# Editing an antibody Fv against the XisI protein from Spirosoma

The target, Spirosoma XisI: MDTKITTYSAIVTQWLDEFVTRMNGGRSSEYELIADETHHHYQVIRTGWRKDVFEYNVVFHFQIKPTGKVWLLVNNTDILVTDDLIERGIPALDIVIGFLPEFMRSYSGFAVA

The starting Fv, with heavy (HC) and light (LC) chains each numbered sequentially: VH: EVQLVESGGGLVQPGGSLRLSCAASGFTIRIYAMSWVRQAPGKGLEWVATILDNVGKTYYLDSVKGRFTISRDSSKNTLYLQMNSLRAEDTAVYYCAPLLFGDEDYWGQGTLVTVSS VL: DIQMTQSPSSLSASVGDRVTITCKASQNIKNYLAWYQQKPGKAPKTLIYLASNLLTGVPSRFSGSGSGTDFTLTISSLQPEDFATYFCLQFYSTTPTFGQGTKVEIK

In silico complex, binder last:
Amino acid sequence: MDTKITTYSAIVTQWLDEFVTRMNGGRSSEYELIADETHHHYQVIRTGWRKDVFEYNVVFHFQIKPTGKVWLLVNNTDILVTDDLIERGIPALDIVIGFLPEFMRSYSGFAVA
Amino acid sequence: EVQLVESGGGLVQPGGSLRLSCAASGFTIRIYAMSWVRQAPGKGLEWVATILDNVGKTYYLDSVKGRFTISRDSSKNTLYLQMNSLRAEDTAVYYCAPLLFGDEDYWGQGTLVTVSS
Amino acid sequence: DIQMTQSPSSLSASVGDRVTITCKASQNIKNYLAWYQQKPGKAPKTLIYLASNLLTGVPSRFSGSGSGTDFTLTISSLQPEDFATYFCLQFYSTTPTFGQGTKVEIK
């Protein structure tokens, strides 16, 4: 479990850091990675002003649970991040689509819990 | 207020094609799965296709597999059903709905597809 | 495919009657069953999901029960607005299937 959690945390944080770098394009800091290594929550947020409106959005949120499974809690993009995680070595049976109700998770092709 | 509005139905000859659209508005939460359900005149309900957004999974009724394609354009918040190689038995009112979505119920009013020579 | 068999295919009833509609699955579907109501010329309306959970706004005279292969929709005291066709749907498999429908008519 600890080795699995360490490995998956590295994969998730590296993917998220690459995403942040790409989205900022060397010109902004609107996208930021926030990582809690104690409870294994990994987020990308976006903040910025558009005219007079302050924008704050959670773009991605992953949690790695004590079982070692990677829970995708938020994906506010059209990117199929789970395909990329599989390619980088997280098996589909170790991924849970956490924003789906349990009865729909079998439709995802990933783990139910 | 949540609204689902289907469009794109009409009269088409066998072997023809149609593209159905379902425009969605008013959702305060993300809808993760959308389906097409059809009903032939005077008949019961038949599930046609489902798409799970953000996970890239699609599922089809066997009789339409290879002929129909379900897709979604999130920039327009619109669900599509591309129907090719249409047959007379595809004649039906087509509804869009988040069929598998828990404690909320939304259905469009349907769009009629008639396949006749 | 999982076959869903509804009984009866139609029934006649009076206002105030207790109405029972059944759905039988060709294999175990746990409680992954929903019930729908449809009035002529209208879109279906979901009544019950996961066999027994009433959707918000559905009158309490509707109830669902069952698990595995045998499921029941009950209307405890039929009202004039309940004359409609009722469908069950299994969503246990990735190829959901409806029952053939039960038409409830005024006697």

Every structure and outcome here reflects how a computational model sees the interface, and none was measured in a lab.

## Trial 1: HC N54V/K57R and LC P96E

HC N54V/K57R with LC P96E comes out about level in the prediction with the starting design, which remains the template, the best design so far.

In CDR-H2, HC V54 trades a hydrogen bond to the backbone of target T77 for packing against target F99. HC R57 lies against target S108 as the lysine does, but also hydrogen-bonds to its backbone and forms a salt bridge with target D83. In CDR-L3, LC E96 turns a glancing contact with target Y107 into packing and a hydrogen bond, while HC L100 loses that ring. Added contacts need not mean a net gain.

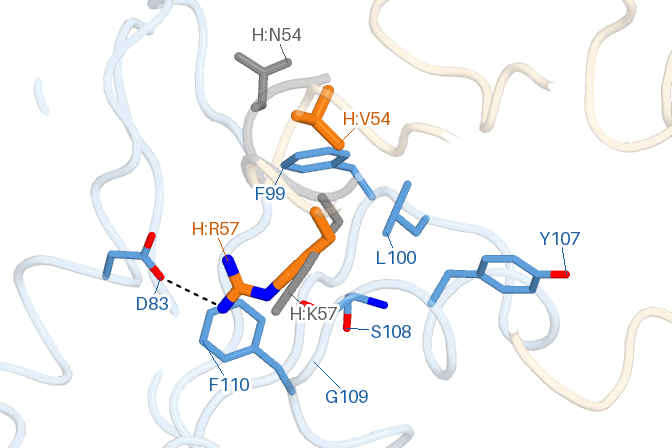
HC K57R and N54V near target D83, F99 and S108, with old side chains gray, new ones orange and target residues blue. Dashes in these pictures mark polar contacts in a single prediction; some don't hold up in repeat predictions, and the text doesn't count them.

## Trial 2: HC K57N/L100F/G102M

The prediction puts HC K57N/L100F/G102M behind the template. Before the edits, HC K57 rests against target S108, while in CDR-H3, HC L100 meets target M104 and Y107 and HC G102 grazes target F103. Afterward, the Fv cannot be placed reliably. The added bulk may crowd CDR-H3, but there are no new contacts to check this against.

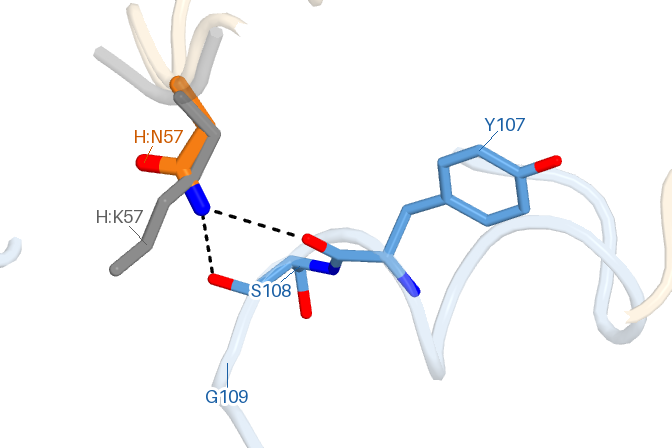
HC K57N beside target Y107, S108 and G109.

## Trial 3: HC K57R/G102D and LC L33V

HC K57R/G102D with LC L33V comes out behind. HC R57 again adds a hydrogen bond to the backbone of target S108. HC D102 loses the glycine's faint touch on target F103, and LC position 33 makes no lasting target contact with either side chain. Framework residue HC S74 loses its hydrogen bond to target D78, a possible cost that cannot be traced to one edit.

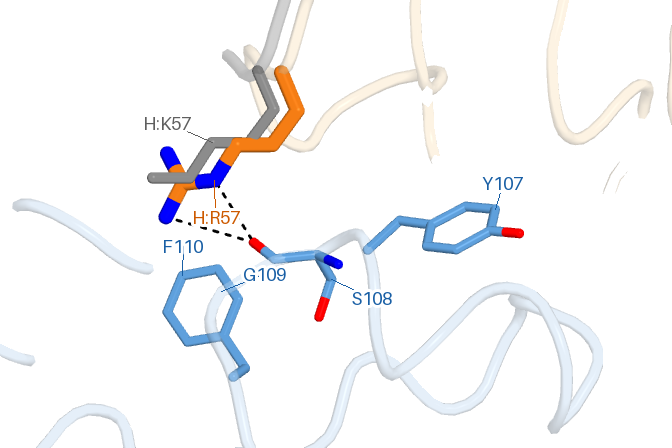
HC K57R with target Y107 through F110.

## Trial 4: HC L100W and LC F91H/Y92L

With HC L100W and LC F91H/Y92L, the design falls behind in the prediction. HC W100 keeps target Y107 but exchanges target M104 for F103. LC H91 preserves the packing against target F103 and the backbone hydrogen bond to target Y107, which LC L92 now brushes. In CDR-H1, HC Y32 loses target L100. The new rings may fit this hydrophobic patch less well.

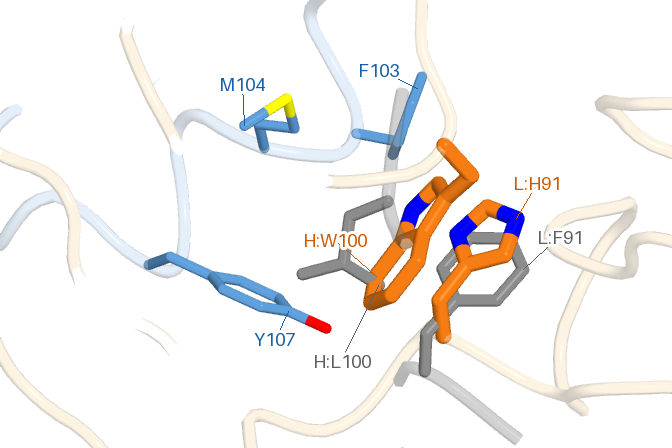
HC L100W and LC F91H among target F103, M104 and Y107.

## Trial 5: HC A33L/K57R and LC P96E

HC A33L/K57R with LC P96E comes out ahead and becomes the template.

In CDR-H1, HC A33 hardly reaches target M104, whereas the longer leucine sits against both M104 and Y107 in a helical stretch of the target. HC R57 hydrogen-bonds to the backbone of target S108, and LC E96 to target Y107, whose hydroxyl suits a carboxylate. HC T50, L52 and V55 gain packing, although LC F91 and S93 lose their backbone hydrogen bonds to target Y107. Comparison with trial 1 points to the leucine, but that design also differs at HC position 54, so the credit is uncertain.

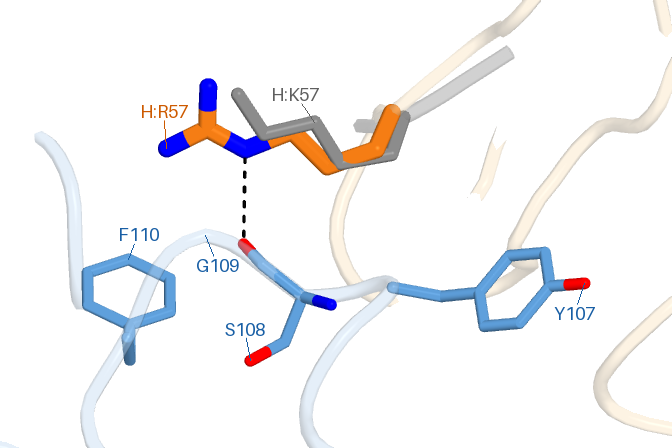
HC K57R alongside target Y107, S108 and F110.

## Trial 6: HC N54L and LC Y32F/L50W

HC N54L with LC Y32F/L50W lands far behind the new template. There, HC N54 lies against target F99, and LC Y32 and L50, from CDR-L1 and CDR-L2, both meet target F103. The variant has no dependable modelled arrangement. Removing a hydroxyl and adding a bulky indole may upset the fit around target F103.

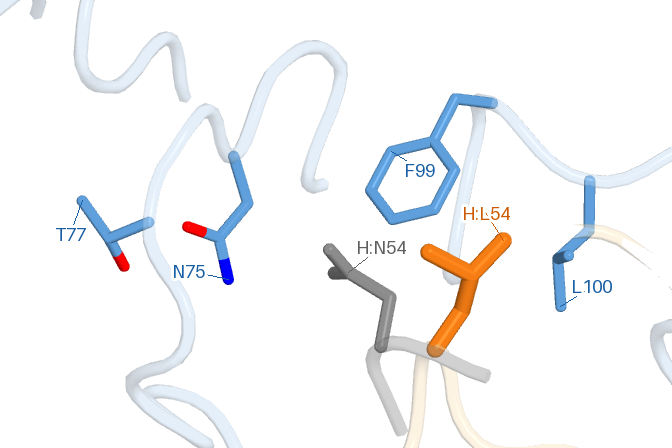
HC N54L near target N75, T77 and F99.

## Trial 7: HC Y59N and LC Y32R/T94G

In the prediction, HC Y59N with LC Y32R/T94G comes out far behind. The template holds target Y107 with LC T94 and with HC Y59 of CDR-H2, which also hydrogen-bonds to its backbone. The new contacts are too uncertain to read. Plausibly, LC R32 brings an unwelcome charge beside target F103 while the smaller residues leave target Y107 less covered.

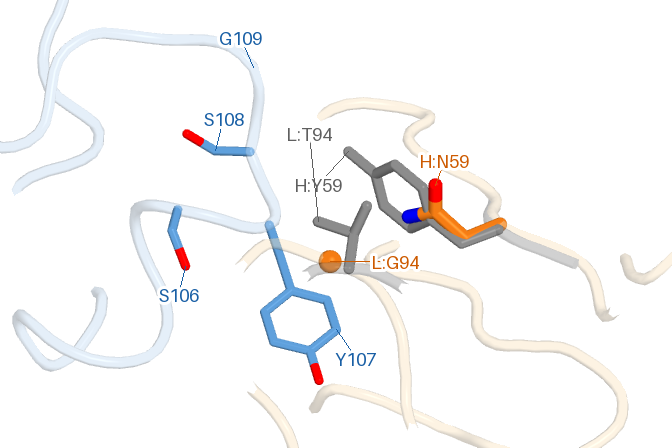
HC Y59N and LC T94G around target S106, Y107 and S108.

## Trial 8: HC L33A and LC Y32H/E96A

HC L33A with LC Y32H/E96A falls far behind, and the model settles on no clear complex. The alanines remove the side chains through which HC L33 reaches target M104 and Y107 and LC E96 hydrogen-bonds to that tyrosine. LC H32 offers target F103 a smaller, more polar ring. Together they probably leave the helical patch poorly supported.

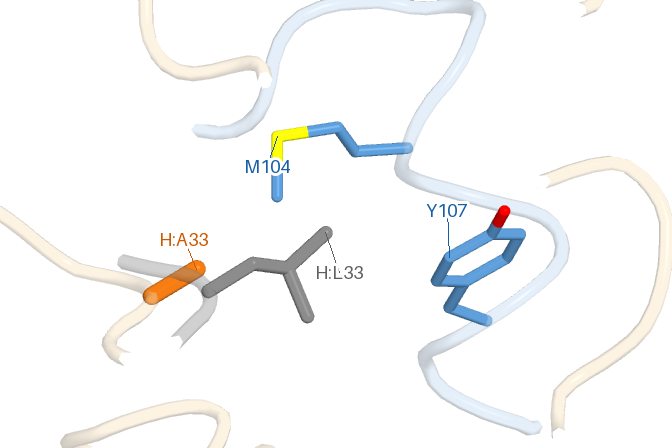
HC L33A facing target M104 and Y107.

## Trial 9: HC R57N/Y59Q/L100A

The prediction places HC R57N/Y59Q/L100A far behind. In the template, HC R57 and Y59 hydrogen-bond to the target backbone at S108 and Y107 respectively, and HC L100 meets target F103. No trustworthy placement emerges for the variant. Asparagine and glutamine can donate hydrogen bonds too, but may lack the reach, and alanine offers little packing surface.

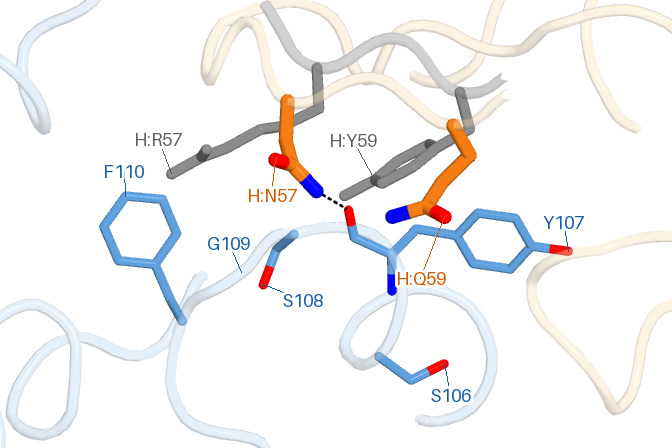
HC R57N and Y59Q along target S106 through F110.

## Trial 10: HC L33A/R57K and LC F91Y

HC L33A/R57K with LC F91Y comes out far behind. HC A33 keeps target M104 but loses Y107, and HC K57 touches target S108 without the hydrogen bond. LC Y91 stays against target F103, and its backbone and that of LC S93 bond to target Y107 again. However, HC T50, HC L52 and LC L50 all lose packing. This supports a role for the HC leucine and arginine, though neither is tested alone.

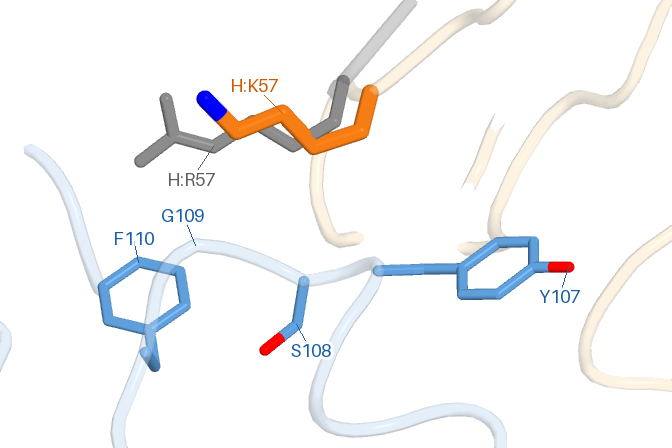
HC R57K next to target Y107, S108 and F110.

## Trial 11: HC N54T/V55Y/G56W

With HC N54T/V55Y/G56W in CDR-H2, the design comes out behind. HC T54 still meets target F99. HC Y55 keeps the valine's contacts with target I97 and F110, gains target L80 and T82, and gives up target S108. HC W56 leans on target L80, which the glycine only skims. The broader contact does not explain the result; losing a flexible glycine may strain the loop.

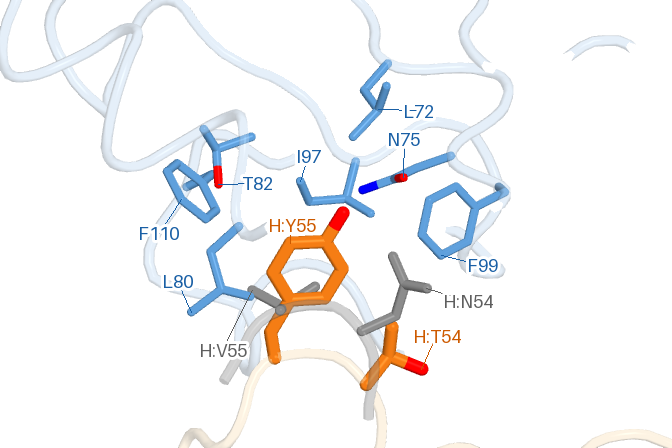
HC V55Y and N54T among target L80, T82, I97, F99 and F110.

## Trial 12: HC V55I/L100I and LC F91Y

HC V55I/L100I with LC F91Y ends up far behind in the prediction. The template sets HC V55 against target I97, S108 and F110, and both HC L100 and LC F91 against target F103. These edits are chemically conservative, yet the Fv's position becomes uncertain. The site may be sensitive to small changes in shape.

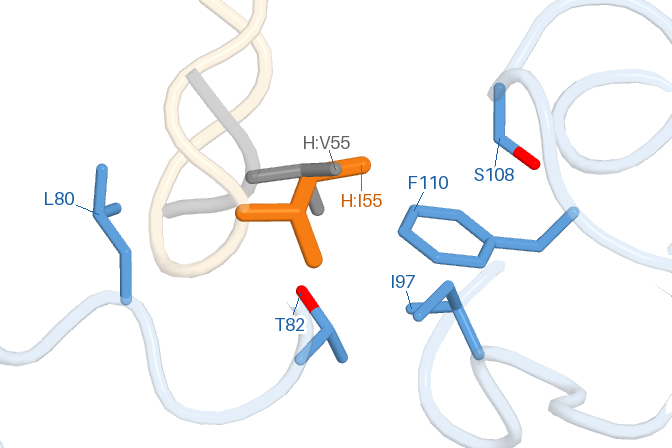
HC V55I near target I97, S108 and F110.

## Trial 13: HC R57S and LC F91M/E96L

HC R57S with LC F91M/E96L comes out far behind, with no reliable complex to inspect. Serine is probably too short to reach the backbone of target S108 as HC R57 does. LC L96 cannot reproduce the glutamate's hydrogen bond to target Y107, and LC M91 removes an aromatic partner of target F103. Any of these could contribute.

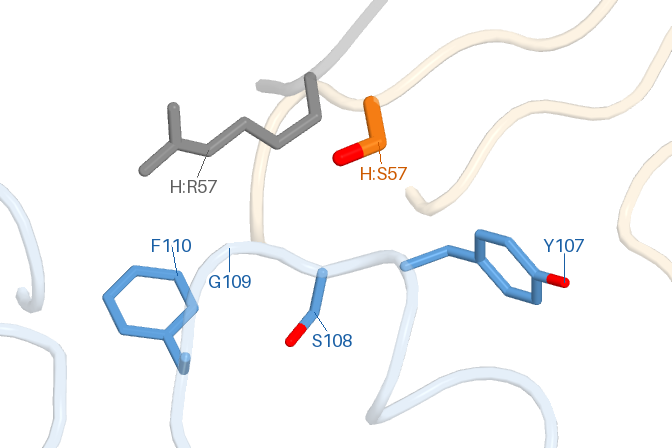
HC R57S beside target Y107 through F110.

## Trial 14: HC N54V/Y59N/G102D

The prediction puts HC N54V/Y59N/G102D ahead, and all three edits enter the template. HC V54 meets target F99 as the asparagine does, and its nonpolar surface may suit that ring better. HC N59 only grazes target Y107, giving up the tyrosine's packing and hydrogen bond. HC position 102 has no stable target contact before or after.

The contacts do not account for the gain. Each edit also appears in an earlier trial that comes out level or behind, so a combination's result says little about its individual members.

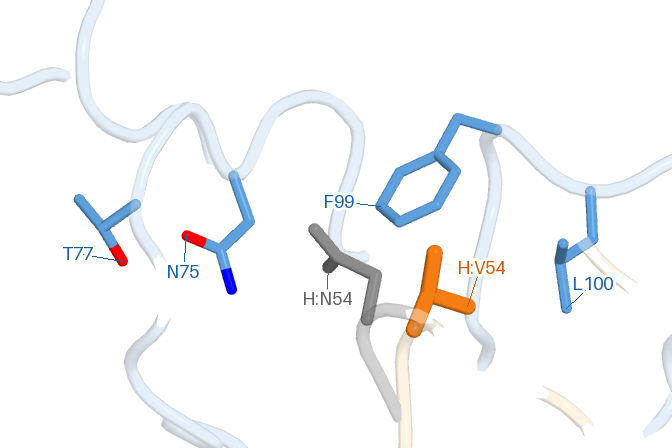
HC N54V with target N75, T77 and F99.

## Trial 15: HC I29S/N59Y/D105G

HC I29S/N59Y/D105G comes out ahead and is carried forward as the template. The restored HC Y59 again lies against target Y107 and hydrogen-bonds to its backbone. HC positions 29 in CDR-H1 and 105 in CDR-H3 make no lasting target contact in either form. HC Y32 gains target P101, while HC L99 loses target Y107. The tyrosine is the most direct explanation, but the other edits could help by reshaping their loops.

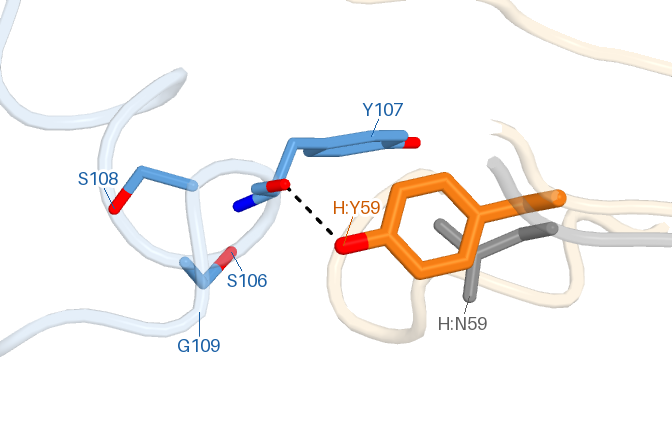
HC N59Y beside target S106, Y107 and S108.

## Trial 16: HC L52Y/F101Q and LC S93G

With HC L52Y/F101Q and LC S93G, the design falls far behind. In CDR-H2, HC Y52 keeps the leucine's contacts with target L100, Y107 and S108, and adds packing and a backbone hydrogen bond at target M104. HC Q101 loses a faint contact with target F103, and LC G93 only brushes target S106 and Y107. Meanwhile, HC R57 loses target S108 entirely and HC T50 loses target Y107, which suggests that the larger ring displaces useful neighbors.

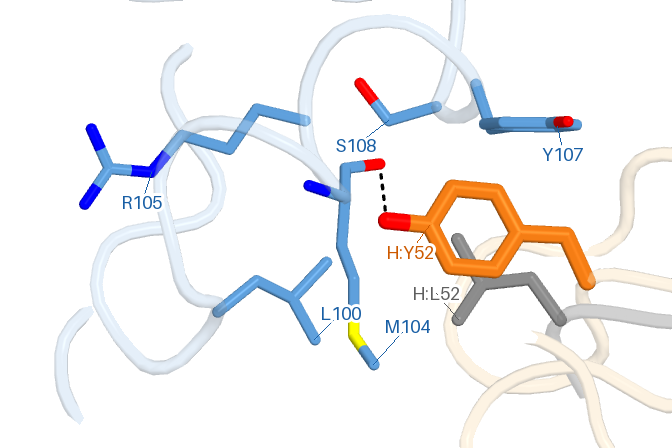
HC L52Y among target L100, M104, Y107 and S108.

## The best design

The template from trial 15 is the best overall and comes out far ahead of the start in the prediction. It carries HC I29S/A33L/N54V/K57R/G102D/D105G and LC P96E, and its interface is modelled with confidence.

Its sequence: VH: EVQLVESGGGLVQPGGSLRLSCAASGFTSRIYLMSWVRQAPGKGLEWVATILDVVGRTYYLDSVKGRFTISRDSSKNTLYLQMNSLRAEDTAVYYCAPLLFDDEGYWGQGTLVTVSS VL: DIQMTQSPSSLSASVGDRVTITCKASQNIKNYLAWYQQKPGKAPKTLIYLASNLLTGVPSRFSGSGSGTDFTLTISSLQPEDFATYFCLQFYSTTETFGQGTKVEIK

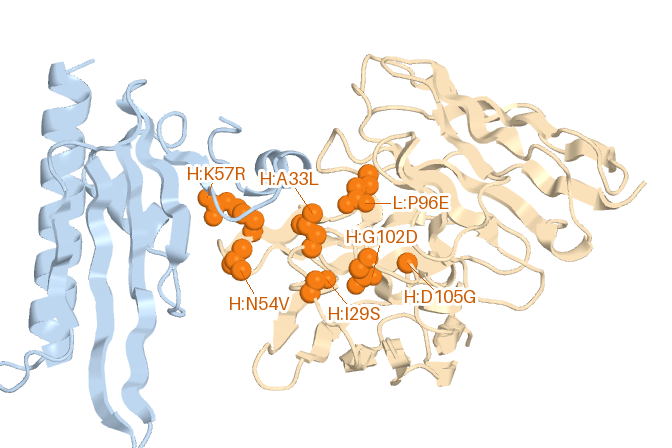
The whole final complex, with the target pale blue, the binder pale orange and side chains that differ from the start as orange spheres.

## What this target wants from a binder

The predictions favor a close, largely hydrophobic fit over target F99 through F110, centered on Y107. That tyrosine is best served by leucines at HC 33 and 52, threonines at HC 50 and LC 94, and hydrogen bonds from a tyrosine at HC 59 and a glutamate at LC 96. At HC 57 they favor arginine, which in the final model reaches both the backbone of target S108 and the charge of target D83.

Around this center, they favor keeping LC Y32, L50 and F91 against target F103, and HC Y32 over target F99, L100, P101 and M104. Compact valines suit HC 54, beside target F99, and HC 55, beside target I97 and F110.

The predictions disfavor combinations that shorten HC L33, HC R57 or LC E96, alter the LC residues around target F103, or put large rings at HC 52, 55, 56 or 100, even when new contacts appear. Because every trial changes several residues, each single-position preference remains an inference.